Target, a DUF2487 family protein from Halalkalibacterium halodurans: MKWNTNDVDVYLQEQEYIDTAVLSLLPVSFAEDKKSRLEQFEFAYTLSNEVEKQFKGRIVQFPSFTYHVSEEQEQAVERLQVWLDDLNTLGMKHIFLITSDSNWKGYEKTCEENVELVWVPSVPLAHLDGQVKHKIIQDQLNQLIPIMTKKWQNR

Starting design, a 66-residue minibinder: QESLKEEIKRIIEEIEELIEDAIEDIKGDGDDEEQEFNEYQLEYLKFNKDYFEKLLKEIEEEEKKQ

This is the structural model for those sequences.
């Protein structure tokens, strides 16, 4: 499900079964790297939408966490922690952070045990044929599924 | 077209760095559940490396036909 007015009543009715949050970490840049940052933004966001569709009965896709690329990572982590604390209070047993920005790699060593950082590639989707785009997204989704389901099997 | 090849090469380089980091994480002393998750992540990275290397090869082969 998504965190919106259409779906929130389902969440309120089924809270004990909806125990997993998906949150994409999305960069914003207006500098020379604007195009590559848009590609990171769009691919991670698109793939997180597909993850939600795959697991509608267990996952809430929350609003994305956006950050300006000039923000120091320590400050971005502090802002993110406010969101994670609220997600934990909602009863989220698992929190998946989806990003194409490899600068987040160091955070996975310091994050809470129920928080998993998943790096995904930043494929430039805008110039691809629709069938090729769909296949790439499905191939990535098919590889993410066992990562997520394995975490659920571990209690 | 040339931009796409350079972006794919950059993605492959990123993946190679992430593979090295993931291998070091597996050598760490995490518990069994953390170890299994790290191994699935490494498999995902290796899949992506192969996937983008094949994509790059296909693009380069199409360019030779032109």
């Amino acid at each position: 499900m998504k965190w919106n007015t259409n779906d929130v009543d389902v969440y309120l009715q089924e809270q004990e079964y909806i125990d997993t949050a998906v949150l994409s970490l999305l960069p914003v840049s207006f500098a020379e790297d604007k195009k590559s940052r848009l590609e990171q933004f769009e691919f991670a966001y698109t793939l997180s939408n597909e993850v939600e569709k795959q697991f509608k009965g267990r996952i809430v896709q929350f609003p994305s966490f956006t950050y300006h690329v000039s923000e120091e990572q320590e400050q971005a982590v502090e802002r993110l922690q406010v969101w994670l604390d609220d997600l934990n209070t909602l009863g989220m047993k698992h929190i998946f952070l989806i990003t194409s920005d490899s600068n987040w790699k160091g955070y996975e060593k310091t994050c809470e045990e129920n928080v998993e950082l998943v790096w995904v590639p930043s494929v430039p989707l805008a110039h691809l044929d629709g069938q090729v785009k769909h296949k790439i997204i499905q191939d990535q989704l098919n590889q993410l599924i066992p990562i997520m389901t394995k975490k659920w099997q571990n209690r | 077209q040339e931009s796409l090849k350079e972006e794919i090469k950059r993605i492959i380089e990123e993946i190679e760095e992430l593979i090295e980091d993931a291998i070091e994480d597996i050598k760490g002393d995490g518990d069994d559940e953390e170890q299994e998750f790290n191994e699935y992540q490494l498999e995902y990275l290796k899949f992506n490396k192969d996937y983008f290397e094949k994509l790059l090869k296909e693009i380069e082969e199409e360019e030779k036909k032109q």

The site on the target combined a strand (Glu116 to Val120, including Trp119), the following loop (Pro121 to Pro124) and a helical face from Ile136 to Lys151, with Ser102, Lys105 and Glu39 at its margins. The binder's first helix ran past Pro124, Trp119 and Ser102, while its second lay along the strand and the helical face. All structures and binding outcomes here were computed, not measured. Each trial was built on and compared with the parent sequence, the best design up to that point.

## Trial 1: positions 40, 44 and 51

Tyr40Phe, Tyr44Gly and Tyr51Ile together reduced predicted binding. The binder's Tyr44 had rested against the target's Val120, Gln143, Leu144 and Ile147 and hydrogen-bonded to Gln140. Tyr40 had touched Lys150, and Tyr51 had hydrogen-bonded to Asp139. Glycine would remove central packing and could loosen the helix, but no reliable complex emerged and the swaps were not separated.

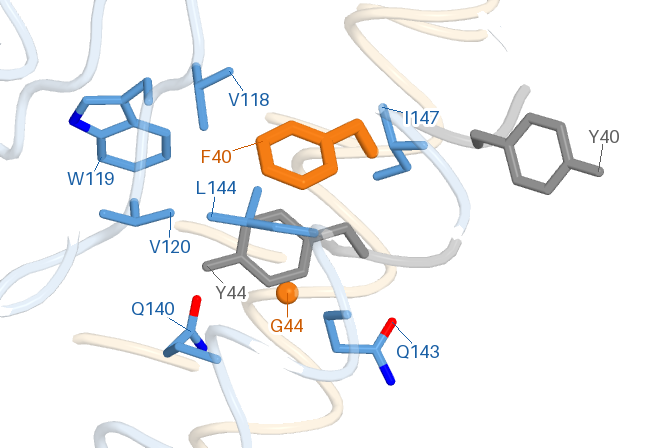
Tyr44Gly and Tyr40Phe near target Val120, Gln140 and Ile147, with old side chains gray, new ones orange and target residues blue. Each close-up shows one of several predicted models, with close polar atoms joined by dashes; a bond that most other predictions lack is treated as absent in the text.

## Trial 2: positions 33, 36 and 52

With Glu33Leu, Glu36Leu and Phe52Gln, the modelled interface deteriorated. Glu33 had touched the target's Asn154, Glu36 had formed a salt bridge with Lys150, and Phe52 had covered Pro121 and Val123. Losing either the charge pair or the nonpolar cover could explain the result, although the variant's placement was too uncertain to tell.

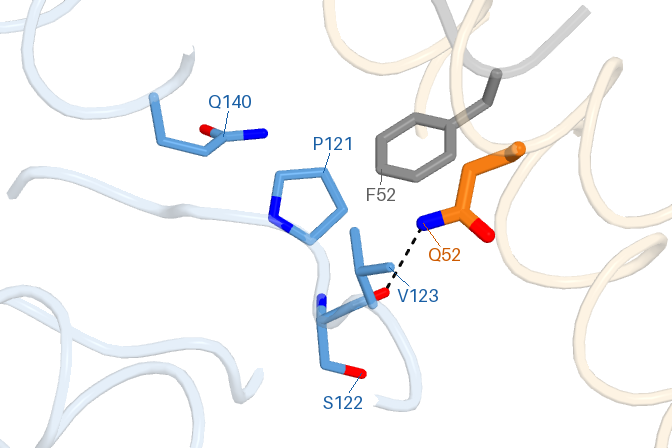
Phe52Gln beside target Pro121, Val123 and Gln140.

## Trial 3: positions 4, 21 and 44

Leu4Met, Asp21Gln and Tyr44His left predicted binding essentially unchanged. The original side chains had contacted the target's Pro124, Lys105 and the patch around Val120, respectively. The variant could not be docked with confidence, so this was weak evidence that the swaps were tolerated.

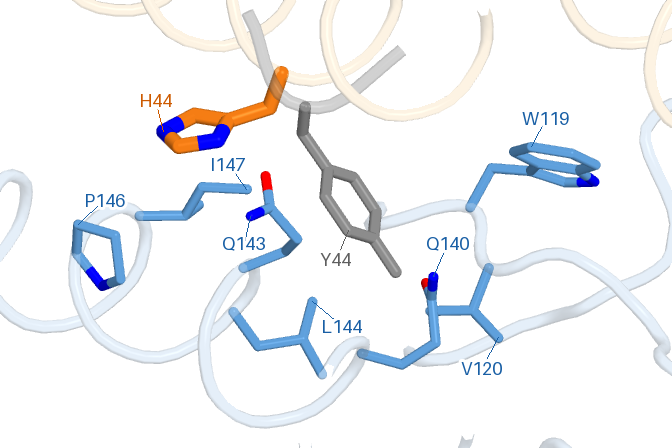
Tyr44His among target Val120, Gln140, Gln143 and Ile147.

## Trial 4: position 33

Predicted binding was unchanged by Glu33Lys. The side chain left the target's Asn154 for Glu113. Elsewhere, the binder's Glu14 lost its hydrogen bond to Ser102, while Ile11 met Val123 and Phe37 met Glu108. The contacts appeared to rearrange without net benefit.

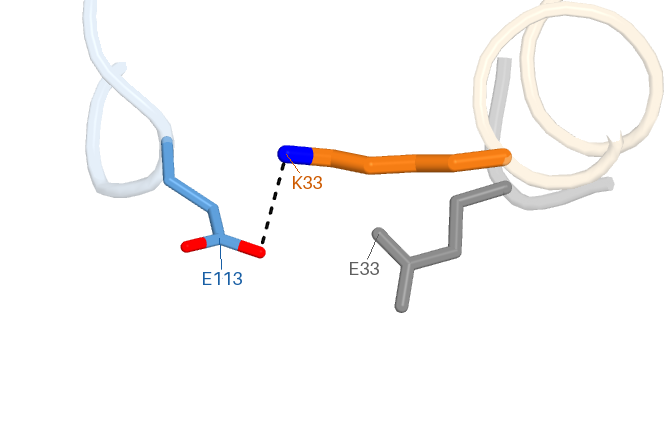
Glu33Lys and target Glu113, with the old binder laid onto the new pose.

## Trial 5: position 7

Glu7Lys made little difference to the modelled interface. Glu7 had sat near the target's like-charged Glu39, and lysine formed a salt bridge there while still touching Pro124. However, it also approached the target's Lys35, so one repulsion may have replaced another.

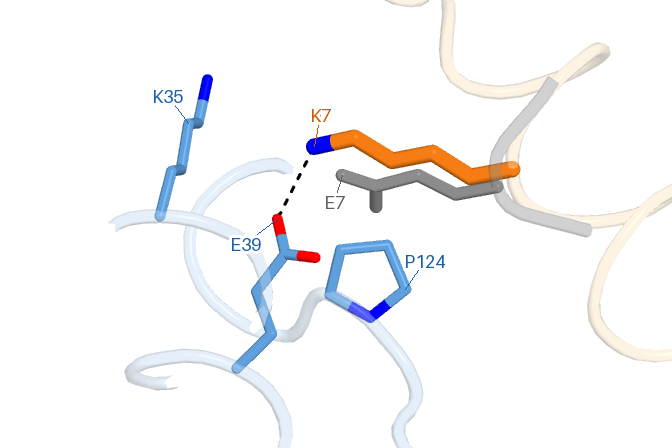
Glu7Lys near target Lys35, Glu39 and Pro124.

## Trial 6: position 45

After Leu45Phe, predicted binding was about the same. Both side chains lay against the target's Trp119, but the binder's Phe37 lost contact with Ile147, and Tyr44 with Val120. Any benefit from the larger ring may have been offset by poorer packing nearby.

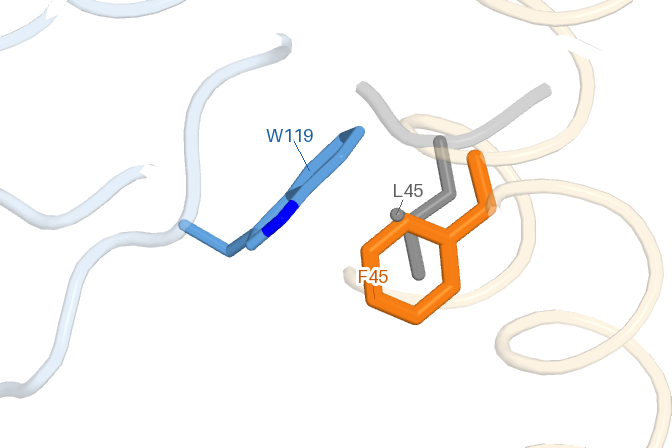
Leu45Phe against target Trp119.

## Trial 7: position 33

Glu33Asp left predicted binding unchanged. The shorter acid only grazed the target's Asn154, and the binder's Leu4 slipped off Pro124. Neither peripheral contact seemed to contribute much.

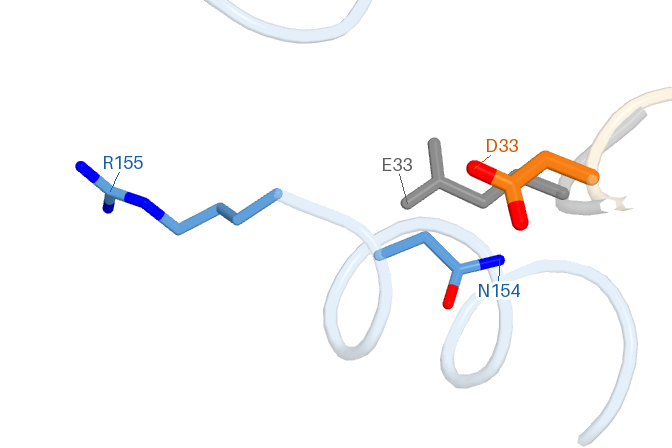
Glu33Asp near target Asn154 and Arg155.

## Trial 8: position 18

Leu18His improved predicted binding. Histidine kept leucine's contacts with the target's Ser102, Lys105 and Trp119 and added a hydrogen bond to Ser102. A ring with polar nitrogens plausibly suited this partly aromatic, partly polar surface. The binder's Ile15 also reached Pro121, while Glu14 packed less against Ser102. This variant became the parent sequence.

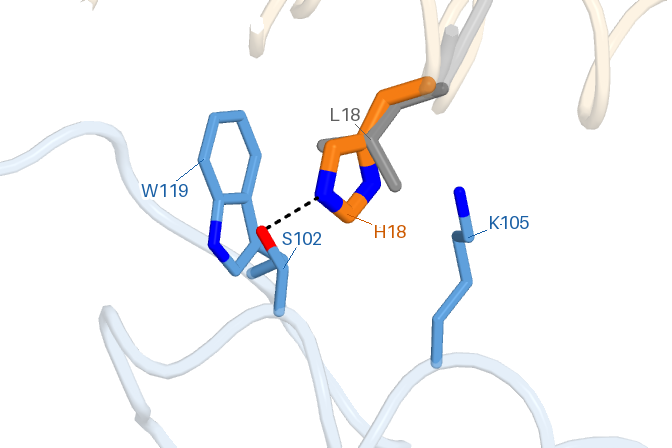
Leu18His among target Ser102, Lys105 and Trp119.

## Trial 9: positions 11, 33 and 47

Combining Ile11Tyr, Glu33Leu and Phe47Tyr sharply reduced predicted binding. Ile11 had skimmed the target's loop from Pro121 to Pro124, Glu33 had touched Asn154, and Phe47 had rested on Gln143. Tyrosine may have crowded the loop, but without a dependable model of the complex the cause remained open.

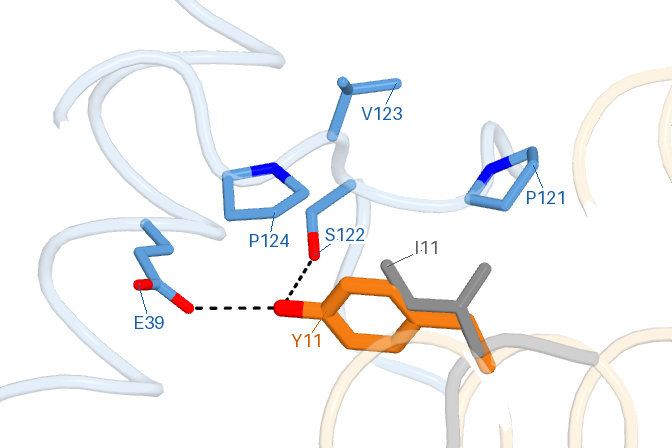
Ile11Tyr beside target Glu39 and the loop from Pro121 to Pro124.

## Trial 10: position 7

With Glu7Asp, the modelled interface was effectively unchanged. Aspartate still touched the target's Pro124 and no longer lay close to Glu39. Easing that repulsion apparently mattered little on its own.

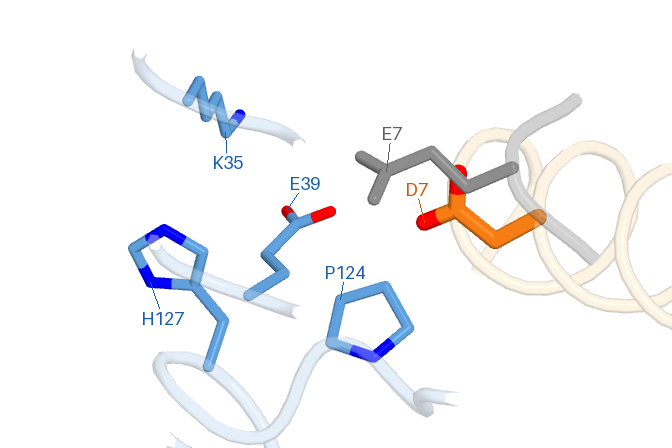
Glu7Asp near target Lys35, Glu39 and Pro124.

## Trial 11: positions 15, 33 and 36

Ile15Arg, Glu33Ser and Glu36Ser caused a large deterioration of the modelled interface, and no trustworthy binding mode was found. Arginine put a charge where Ile15 had fitted against the target's Trp119 and Pro121. The serines replaced Glu33, next to Asn154, and Glu36, the salt-bridge partner of Lys150. Both the added charge and the lost bridge were plausible causes.

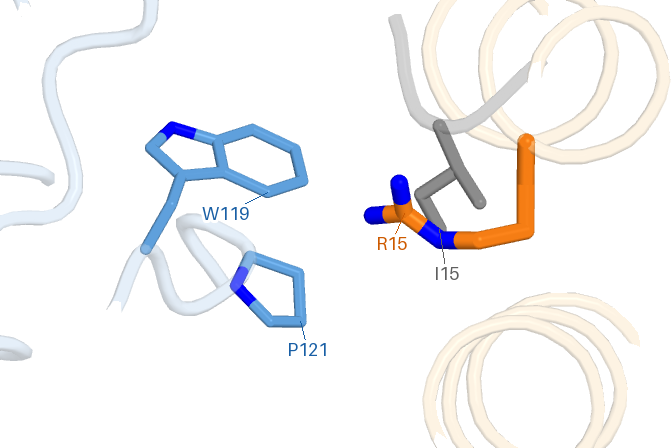
Ile15Arg beside target Trp119 and Pro121.

## Trial 12: position 11

Predicted binding was improved by Ile11Thr. Isoleucine had only brushed the target's loop, whereas threonine settled against Pro121. A smaller, more polar side chain may have fitted better beside the loop, though this modest contact change did not fully explain the gain. The swap joined His18 in the parent sequence.

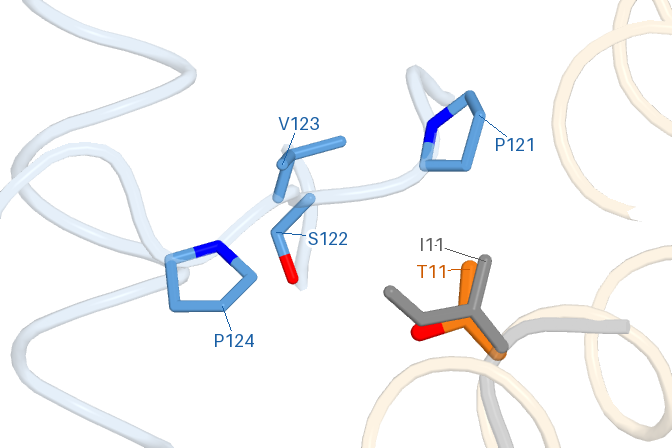
Ile11Thr beside the target loop from Pro121 to Pro124.

## Trial 13: position 41

Gln41Lys had no clear effect on predicted binding. Lysine preserved glutamine's hydrogen bond to the backbone of the target's Leu117 and added a salt bridge with Glu108. Solvent-exposed charge pairs often contribute little, which may have applied here.

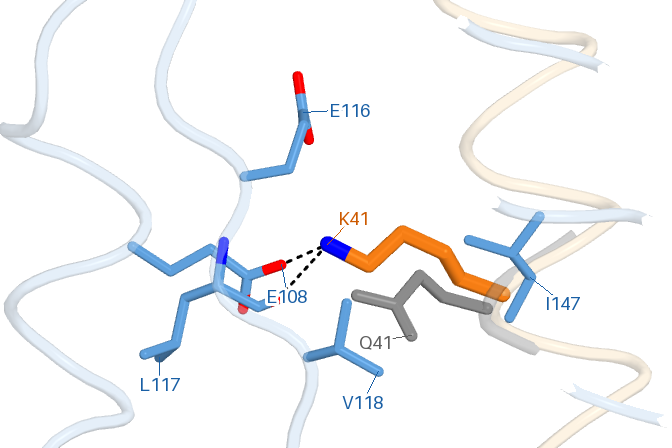
Gln41Lys near target Glu108, Glu116 and Leu117.

## Trial 14: positions 7, 37 and 44

Glu7Lys, Phe37Val and Tyr44Leu together greatly improved predicted binding. Lys7 paired with the target's Glu39, replacing a salt bridge to Lys35. Val37 lay against Lys150 and Lys151, giving up phenylalanine's contacts with Glu116 and Ile147. Leu44 still packed against Val120, Gln143 and Ile147, but lost Leu144 and the hydrogen bond to Gln140.

Nearby, the binder's Tyr40 reached Ile147, Gln41 hydrogen-bonded to Glu116, and the Glu33 backbone bonded to Asn154. Tyr51 lost its hold on Ile136 and its bond to Asp139, and Leu4 left Pro124. Glu7Lys alone had been neutral in an earlier background, suggesting that the smaller side chains let the second helix seat better, although neither was tested alone. All three swaps were carried into the parent sequence.

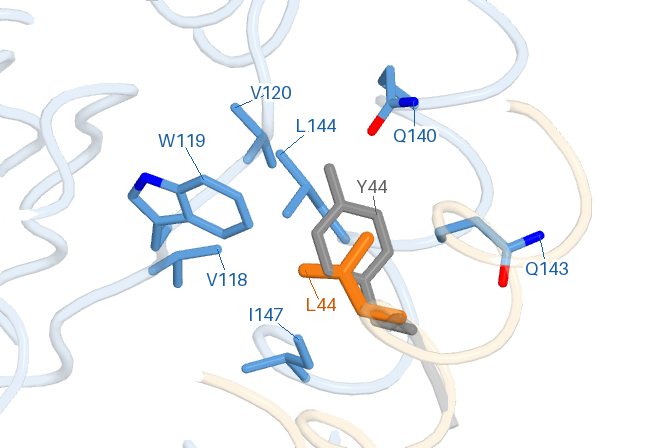
Tyr44Leu among target Val120, Gln140, Gln143 and Ile147.

## Trial 15: position 18

His18Asp strongly reduced predicted binding and left the binder's position uncertain. Histidine had bonded to the target's Ser102 and packed against Lys105 and Trp119. Although aspartate might have paired with Lys105, it was probably too short and too highly charged to cover Trp119 as leucine and histidine had.

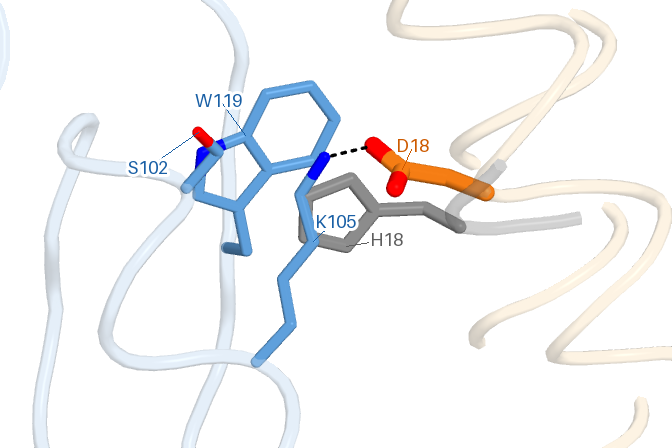
His18Asp among target Ser102, Lys105 and Trp119.

## Trial 16: positions 11, 33 and 44

The modelled interface deteriorated markedly with Thr11Phe, Glu33Tyr and Leu44Met. Phe11 pressed on the target's Ser122 and Pro124, where Thr11 had by now only grazed Pro121. Tyr33 hydrogen-bonded to Lys151, but the backbone bond to Asn154 disappeared. Met44 gained Val118 and Leu144 while losing Ile147, and the binder's Glu34 approached the like-charged Glu113. The added bulk may have disturbed the fit, but the contacts did not account for so large a loss.

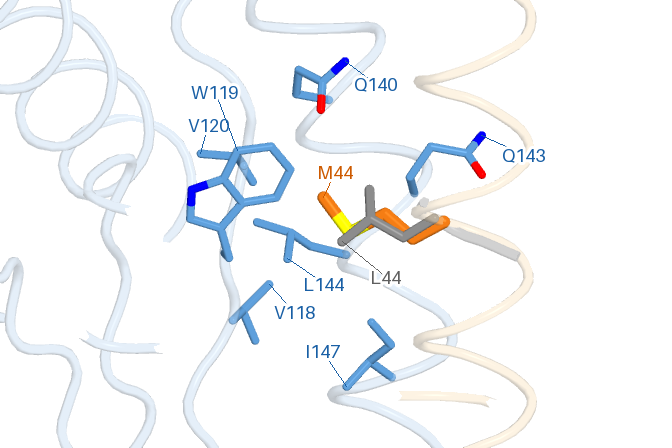
Leu44Met among target Val118, Val120, Leu144 and Ile147.

## Trial 17: positions 15, 21 and 47

Ile15Thr, Asp21Ser and Phe47Tyr reduced predicted binding. Thr15 kept contact with the target's Trp119 but lost Pro121. Ser21 traded a salt bridge with Lys105 for a hydrogen bond to Glu108, and Tyr47 touched Gln143 but no longer Asp139. These separate losses may have added up.

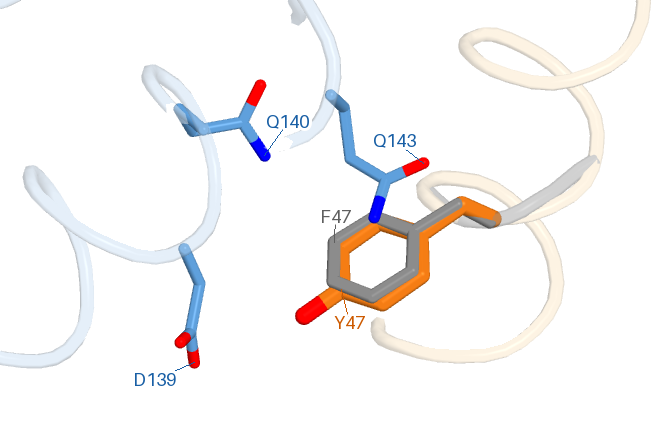
Phe47Tyr near target Asp139, Gln140 and Gln143.

## Final design and target preferences

The best design carried Glu7Lys, Ile11Thr, Leu18His, Phe37Val and Tyr44Leu. Its interface was modelled with confidence, and its predicted binding was much improved over the start.

Final sequence: QESLKEKIKRTIEEIEEHIEDAIEDIKGDGDDEEQEVNEYQLELLKFNKDYFEKLLKEIEEEEKKQ

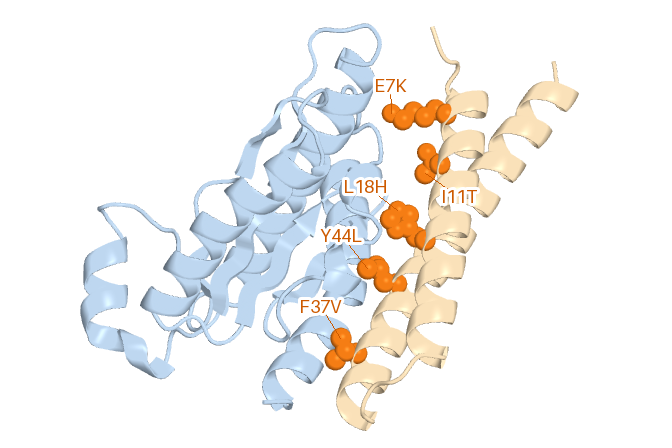
The final complex, with the target pale blue, the binder pale orange and side chains that differ from the start as orange spheres.

The predictions favored nonpolar cover of the target's strand and loop: binder Ile15 and Leu45 on Trp119, and Ile15 and Phe52 on Pro121. Single swaps supported a ring able to pack and hydrogen-bond at binder position 18, beside Ser102, and a small side chain at position 11. Along the target's helical face, the favored combination placed compact aliphatic residues at binder positions 37 and 44, with Tyr40 against Ile147 and Phe47 against Gln143. Polar contacts framed this core, linking binder Gln41 to Glu116 and Leu117, Asn48 to Gln140, Asp21 to Lys105, Glu36 to Lys150 and Lys7 to Glu39.

The clearest thing to avoid was aspartate at position 18. Aromatic residues at 11, polar or charged residues at 15 or 52, glycine at 44 and loss of the acid at 36 also accompanied reduced predicted binding, though only alongside other swaps. Adjusting peripheral charges singly at 7, 33 or 41 brought no predicted gain, so the models favored attention to side-chain size and fit over extra salt bridges.